# Changing a helical minibinder against a PTS EIIA protein

The target is a PTS EIIA type-2 domain-containing protein from Coriobacteriales.

Target sequence: MSDFVQASHVFLDNPAKNVDEALEFLSRKAVELGVADDERAVLDAFKAREAEGTTGMMSGFAIPHAKSAAVKEATVMVVKFAGDVEWESMDDKPIVVAIALLVPGAEAGTTHLQLLSKVAVMLMDEGFRNDVLGATDEASIAERINSKLD

Starting binder, 71 residues: QNMSREELIKEIKELEKEIERKLREYLNKDSSILEPIFKLARALMSSNSTDRLQRIVHFLRSILEDIEDYQ

Folding the sequences together gives this model.
Amino acid sequence: MSDFVQASHVFLDNPAKNVDEALEFLSRKAVELGVADDERAVLDAFKAREAEGTTGMMSGFAIPHAKSAAVKEATVMVVKFAGDVEWESMDDKPIVVAIALLVPGAEAGTTHLQLLSKVAVMLMDEGFRNDVLGATDEASIAERINSKLD
Amino acid sequence: QNMSREELIKEIKELEKEIERKLREYLNKDSSILEPIFKLARALMSSNSTDRLQRIVHFLRSILEDIEDYQ
Repeated sequence: MSDFVQASHVFLDNPAKNVDEALEFLSRKAVELGVADDERAVLDAFKAREAEGTTGMMSGFAIPHAKSAAVKEATVMVVKFAGDVEWESMDDKPIVVAIALLVPGAEAGTTHLQLLSKVAVMLMDEGFRNDVLGATDEASIAERINSKLD
Repeated sequence: QNMSREELIKEIKELEKEIERKLREYLNKDSSILEPIFKLARALMSSNSTDRLQRIVHFLRSILEDIEDYQ
């Protein structure tokens, strides 16, 4: 199994203040990293998913996701924000971390669900949440997530 | 327009059953692939506020749409 999360896919101290700014950052970085080839298409896919209902989950974590033909291969990106983000969550806690899922359109139904399910296991693990919230370097976060993805 | 708490709990249960049925029917997969997602949803239901229940309903509807888009 290849590593889904590289240290270069982890971003610390991001200044986004709301969900739109967070999604714009993710979409720009997806293209800059070569994960996708159309920033507008990725952003539209993130926004289309958010319009179906918030991806803010629990304990300060959100799982925004984009299914788009512009995405070259299934990718996980992580953002830790510098402060609280105005992002509706299911437990009313402010969002401080986004674990973003990017999936090529052709494989969206199965790959997307498998990744989302694995991240759900991560979010229910208090040790995982504490490790990510306390981490100060990109590599340690990438390693922690990859250990859960198998 | 707004569903009662009882209606939302019933809708969540019905959505989970529909998701399991469609996953088997459209993707030939059993529900184990989504068990962590259903477990997360149940953990989030502990507050029982209608606002939180509605967010859970939207989350499950999005999953159902993802399965239906595959077919």

The target's site combines a largely nonpolar helical face (L113, L116, A120, V121, M124) with the loop methionines M57, M58 and M90. Around them lie an acidic loop (E88, D91, D92) and a polar patch (R49, E52, K67, H112). The binder engages the site mainly through helices 2 and 3.

All structures and effects on binding described here come from computation, not experiment. Each mutant is built on the current lead, initially the starting binder, and compared with it.

## L34I and S62R

The predicted effect of L34I with S62R on binding is detrimental. I34 touches target L113, as leucine did. S62 hydrogen-bonded to target R49 and E52; arginine forms a salt bridge with E52 but brings positive charge near R49. Binder D66 also loses its salt bridge to target K67. Repulsion may contribute, though neither change is tested alone. Both are dropped.

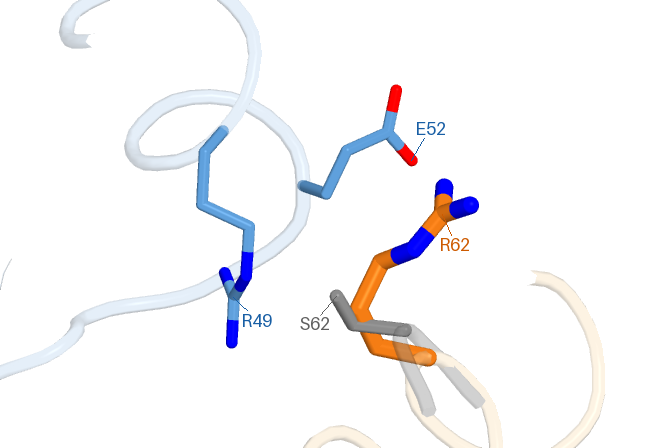
S62R beside target R49 and E52, with the old side chain gray, the new one orange and target residues blue. Each close-up shows one of several predicted models, with close polar atoms joined by dashes; some don't hold up in repeat predictions, and the text doesn't count them.

## L34W

The L34W mutant is predicted to associate far less readily than the current lead. Residue 34 moves from target L113 to L116, while binder P36, K39 and L40 lose contact with target S117, M124 and A120, respectively. The bulky indole seems to unseat helix 2, and leucine stays.

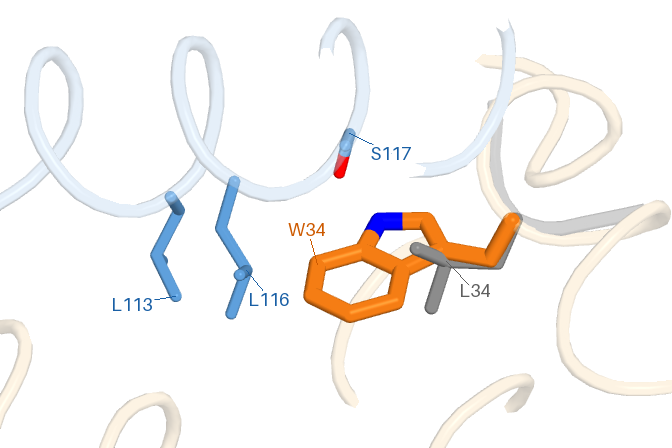
L34W near target L113, L116 and S117, with the old binder laid onto the new pose.

## R52K

R52K leaves the modelled complex about as stable as before. Lysine keeps arginine's contacts with target M90, D91 and D92, including the D92 salt bridge, but loses the hydrogen bond to the D91 backbone. That bond appears dispensable. The current lead stands.

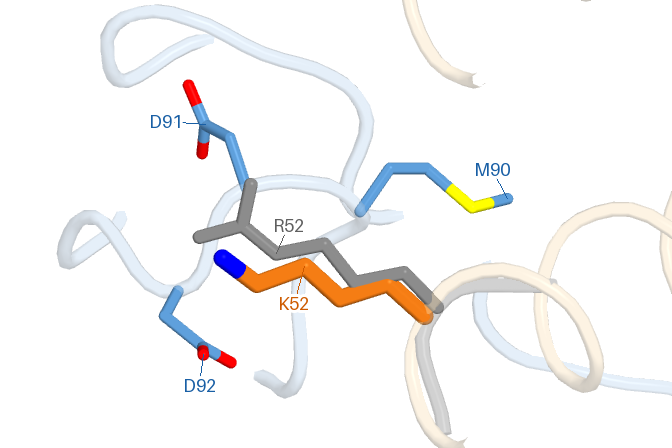
R52K beside target M90, D91 and D92.

## I33N and S62E

With I33N and S62E in place, the binder is predicted to fall far short of the current lead. Previously, the I33 backbone hydrogen-bonded to target S117, and S62 to target R49 and E52. The mutant cannot be placed reliably, so its contacts offer no explanation. Repulsion between the new glutamate and target E52 is only a possibility. Both changes are discarded.

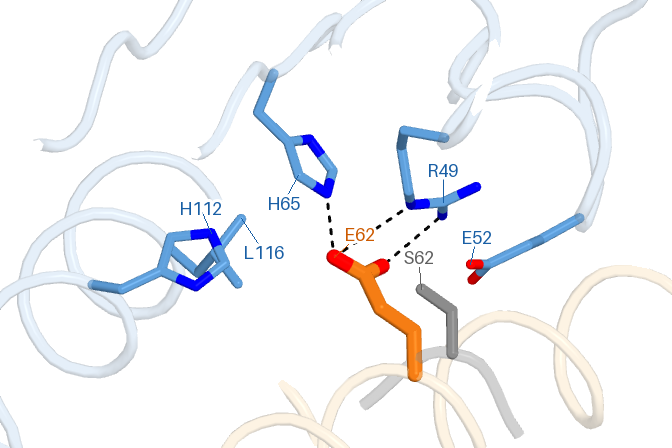
S62E with target R49, E52, H65, H112 and L116.

## D66N

The call for D66N is that predicted binding stays flat. The neutral amide still touches and hydrogen-bonds to target H112 but gives up the salt bridge to target K67. Binder I33 gains contact with target L113. The charge at 66 looks nonessential, but the change is not kept.

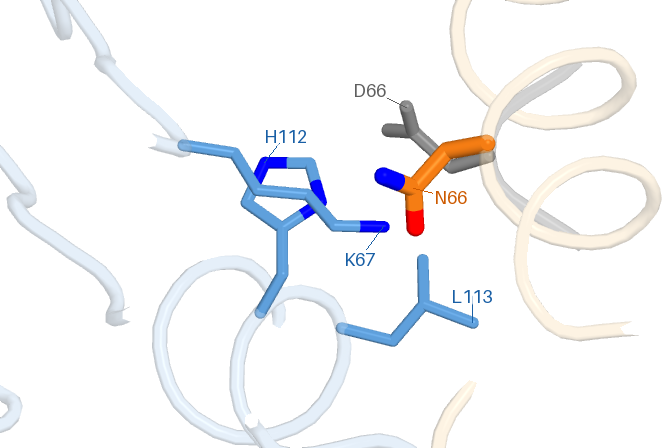
D66N near target K67, H112 and L113.

## I37T and D66E

The computed effect of I37T with D66E is neutral. Threonine trades isoleucine's packing against target L116 and S117 for a hydrogen bond to S117. E66 keeps the bond to target H112 but loses the K67 bridge, and binder S62 loses its bond to target E52. Gains and losses may offset each other. Neither change advances.

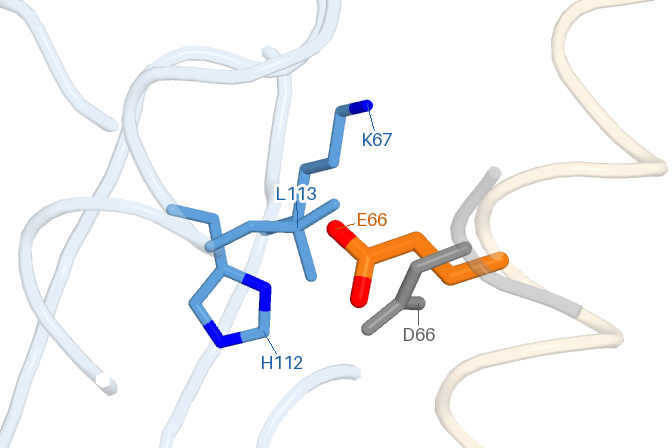
D66E near target K67, H112 and L113.

## H58L

The H58L mutant is expected to associate more readily than the current lead. Histidine, on helix 3, only grazed target E52 and G53, whereas leucine rests against G53. Glycine leaves the loop backbone accessible, and a nonpolar side chain may cover it more favorably. This mutant becomes the current lead.

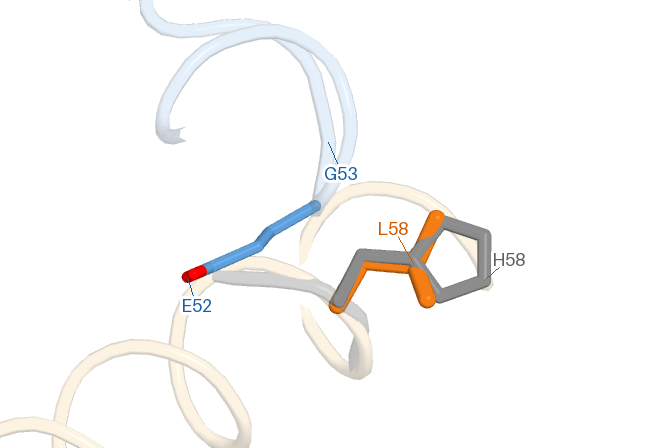
H58L beside target E52 and G53.

## L23Y and I33E

Together, L23Y and I33E stabilize the modelled complex. Tyrosine reaches from helix 1 to target L113, which leucine scarcely met. E33 exchanges contact with target T110 for a hydrogen bond to Q114 and retains the backbone bond to S117. Binder D66 and Y70 gain packing against target K67 and T110, respectively. The longer aromatic reach, the new polar pairing or both could be responsible. Both changes join H58L in the current lead.

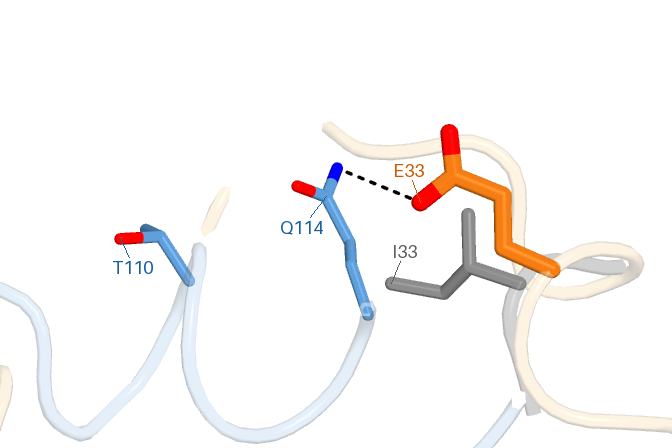
I33E beside target T110 and Q114.

## R52H

With R52H in place, the binder is predicted to match the current lead. Histidine stays against target M90, D91 and D92, replacing the D92 salt bridge and D91 backbone bond with hydrogen bonds to D92 and the M90 backbone. As with lysine, polar contact with this loop seems sufficient. Arginine is retained.

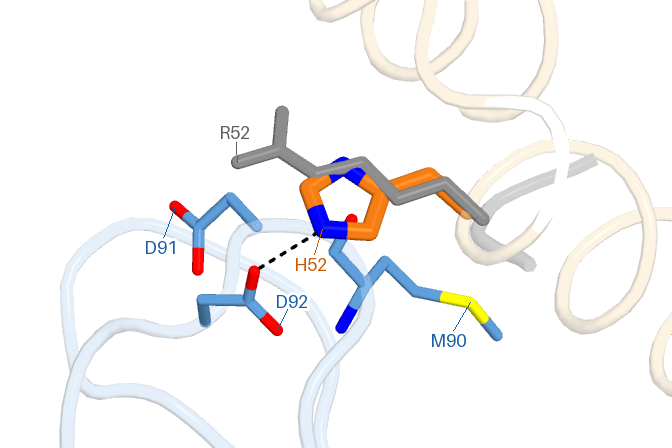
R52H beside target M90, D91 and D92.

## K29R and I67V

For K29R with I67V, the computed call is flat binding. Arginine extends from a binder loop to target T110, which lysine only brushed, while the shorter valine largely withdraws from target L113. Binder D66 picks up L113, and E33 loses its bond to target Q114. These shifts may cancel, and neither change is kept.

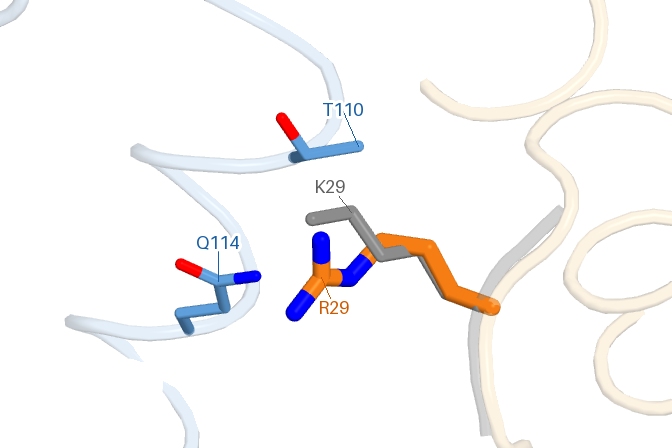
K29R near target T110 and Q114.

## S4T and K39Q

S4T with K39Q has a neutral effect on predicted binding. Residue 4 makes no lasting target contact in either form. Glutamine lies against target M124 as lysine did, suggesting that this contact relies on the side chain's carbons more than its charge. The current lead is unchanged.

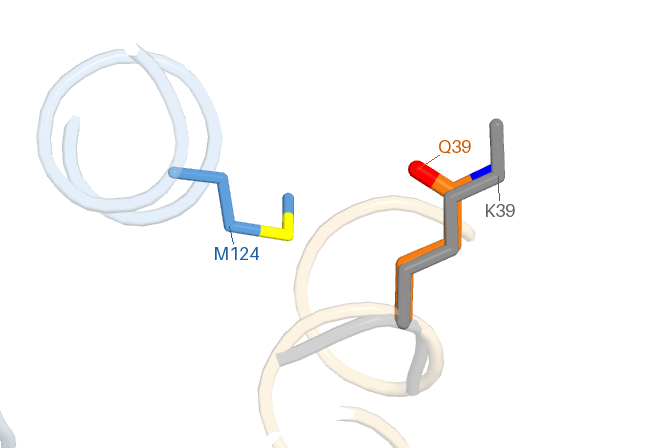
K39Q beside target M124.

## E11K

The E11K mutant is predicted to associate about as readily as the current lead. Neither side chain at this helix 1 position engages the target consistently, which probably explains why reversing the charge matters so little. E11 stays.

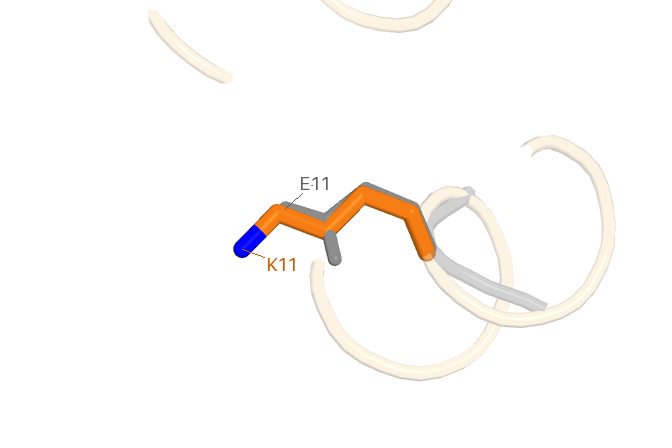
E11K, with no target residue close enough to draw.

## I37W and F59W

I37W with F59W greatly destabilizes the modelled complex. Binder I37 met target L116 and S117, and F59 met target M57, M90 and L116. The tryptophans spread further, both reaching target I63 and W59 also reaching R49, T55 and H65. However, binder L40 loses target A120 and M124, and E33 loses its bond to target Q114. The added bulk probably crowds the center and displaces its neighbors. Both changes are dropped.

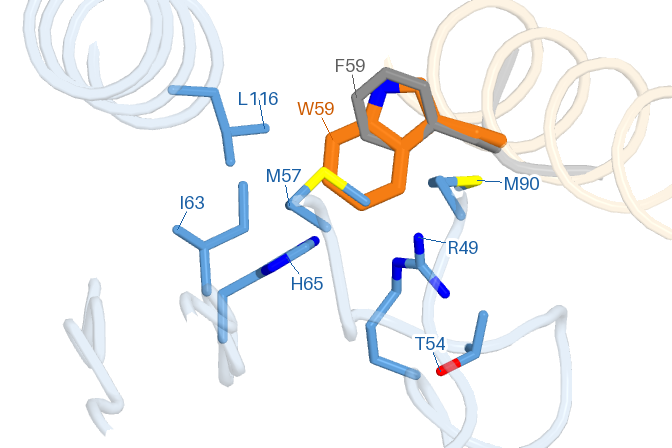
F59W among target R49, T54, M57, I63, H65, M90 and L116.

## K29N and L40T

With K29N and L40T in place, the binder is expected to underperform the current lead by a wide margin. Residue 29 loses only glancing contacts. L40 spanned target M57, M58, A120 and M124, but the smaller, more polar threonine reaches just M58 and M124, and binder K39 leaves M124. Lost hydrophobic packing is the likelier cause, although L40T is not isolated. Neither change advances.

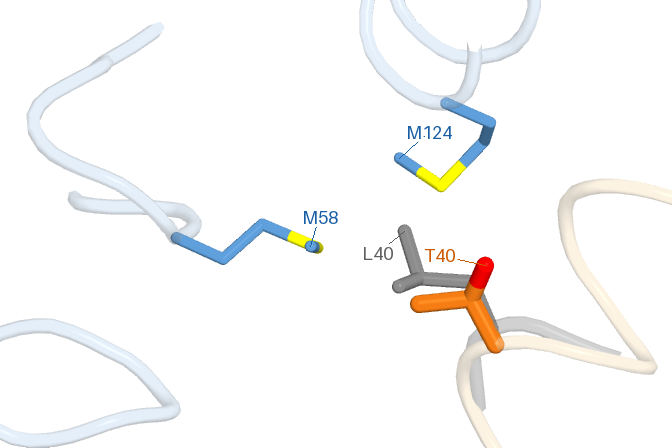
L40T near target M58 and M124, with the old binder laid onto the new pose.

## Y70L

The call on Y70L is that modelled binding holds level. Leucine covers target G109 and T110 as tyrosine did, so the ring and hydroxyl seem unnecessary at this end of helix 3. Binder D66 shifts its packing from target K67 to H112. Tyrosine remains.

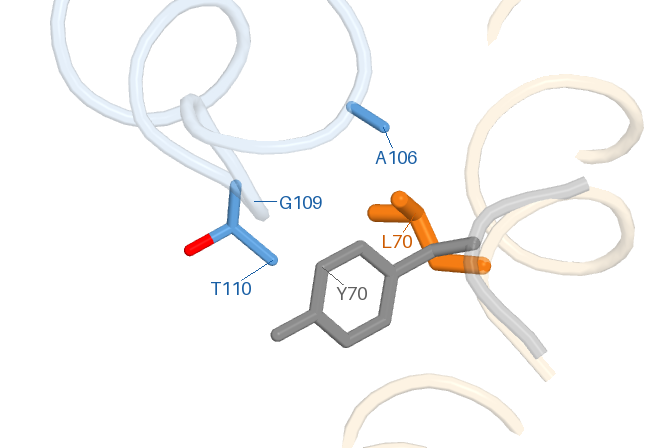
Y70L near target A106, G109 and T110.

## E33Y and R55T

The predicted effect of E33Y with R55T is strongly detrimental. Y33 keeps the backbone bond to target S117 but loses Q114. T55 touches only target M90, giving up arginine's salt bridges to E88 and D92, its bond to the S89 backbone and its contact with T54. Binder R52 and S62 lose hydrogen bonds too. Because the Q114 bond also vanished in the neutral K29R/I67V mutant, detachment from the acidic loop is the stronger suspect. Both changes are discarded.

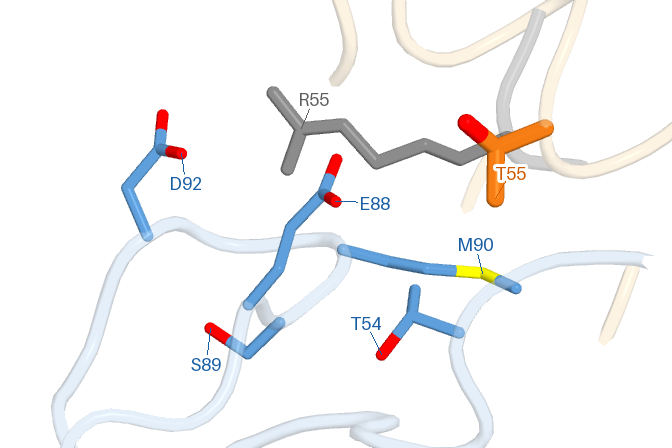
R55T near target T54, E88, S89, M90 and D92.

## I19S and L27I

The mutant carrying I19S and L27I is computed to associate about as readily as the current lead. Residue 19 stays off the interface, while I27 loosens leucine's contact with target G109. Binder R55 loses target M90, and S62 loses target E52. The contacts do not explain why this costs so little. The current lead stands.

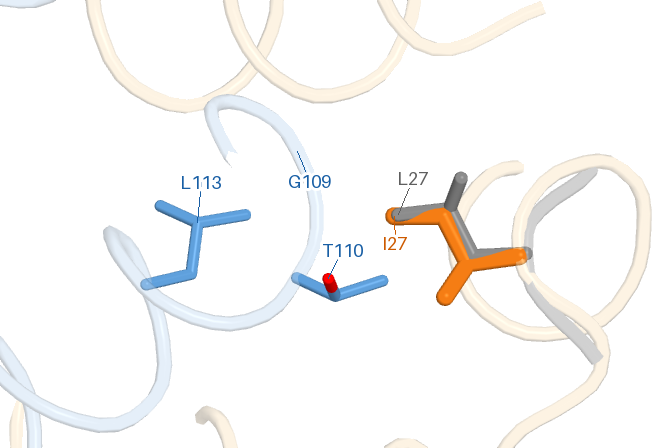
L27I near target G109, T110 and L113.

## L44M and I56V

L44M with I56V leaves the predicted stability of the complex essentially unchanged. Methionine adds target M57 and M58 to leucine's contact with M90, while residue 56 skims M90 in either form. Methionine's flexibility may offset its wider reach. Neither change is kept.

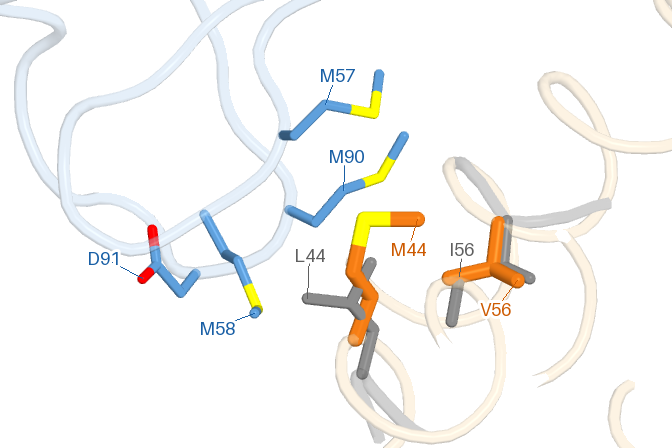
L44M and I56V near target M57, M58, M90 and D91.

## The final lead and what the target wants

The best design overall carries L23Y, I33E and H58L. It is predicted to bind better than the starting binder, and its interface is modelled with confidence.

Final sequence: QNMSREELIKEIKELEKEIERKYREYLNKDSSELEPIFKLARALMSSNSTDRLQRIVLFLRSILEDIEDYQ

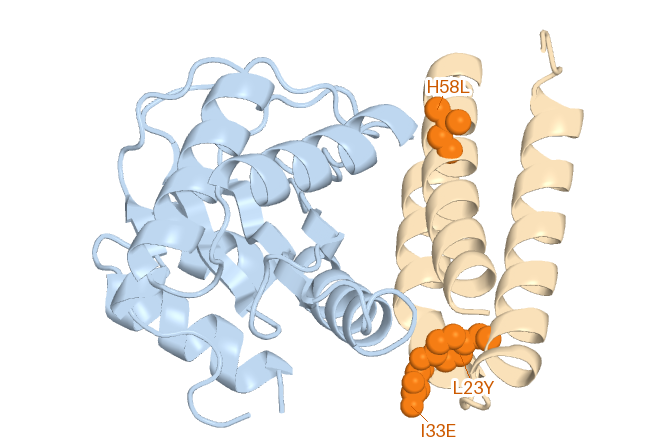
The final complex, with the target pale blue, the binder pale orange and the side chains changed by L23Y, I33E and H58L as orange spheres.

The predictions favor a hydrophobic center of fitting size, with binder L34, I37, L40 and F59 facing the target's nonpolar helix and methionines. Around it, they favor arginine at 55 for the target's acidic loop, leucine at 58 over target G53, and a small hydrogen-bonding residue at 62. Binder Y23 and E33 are favored as a pair, facing target L113 and Q114. Of these preferences, only those at 34 and 58 rest on single changes.

Binder positions 39, 44, 52, 66 and 70 tolerate the alternatives tried, and 37 accepts threonine alongside D66E. The predictions argue against tryptophans in the center, short polar residues at 40 or 55, and either charge at 62, even where a larger side chain adds contacts.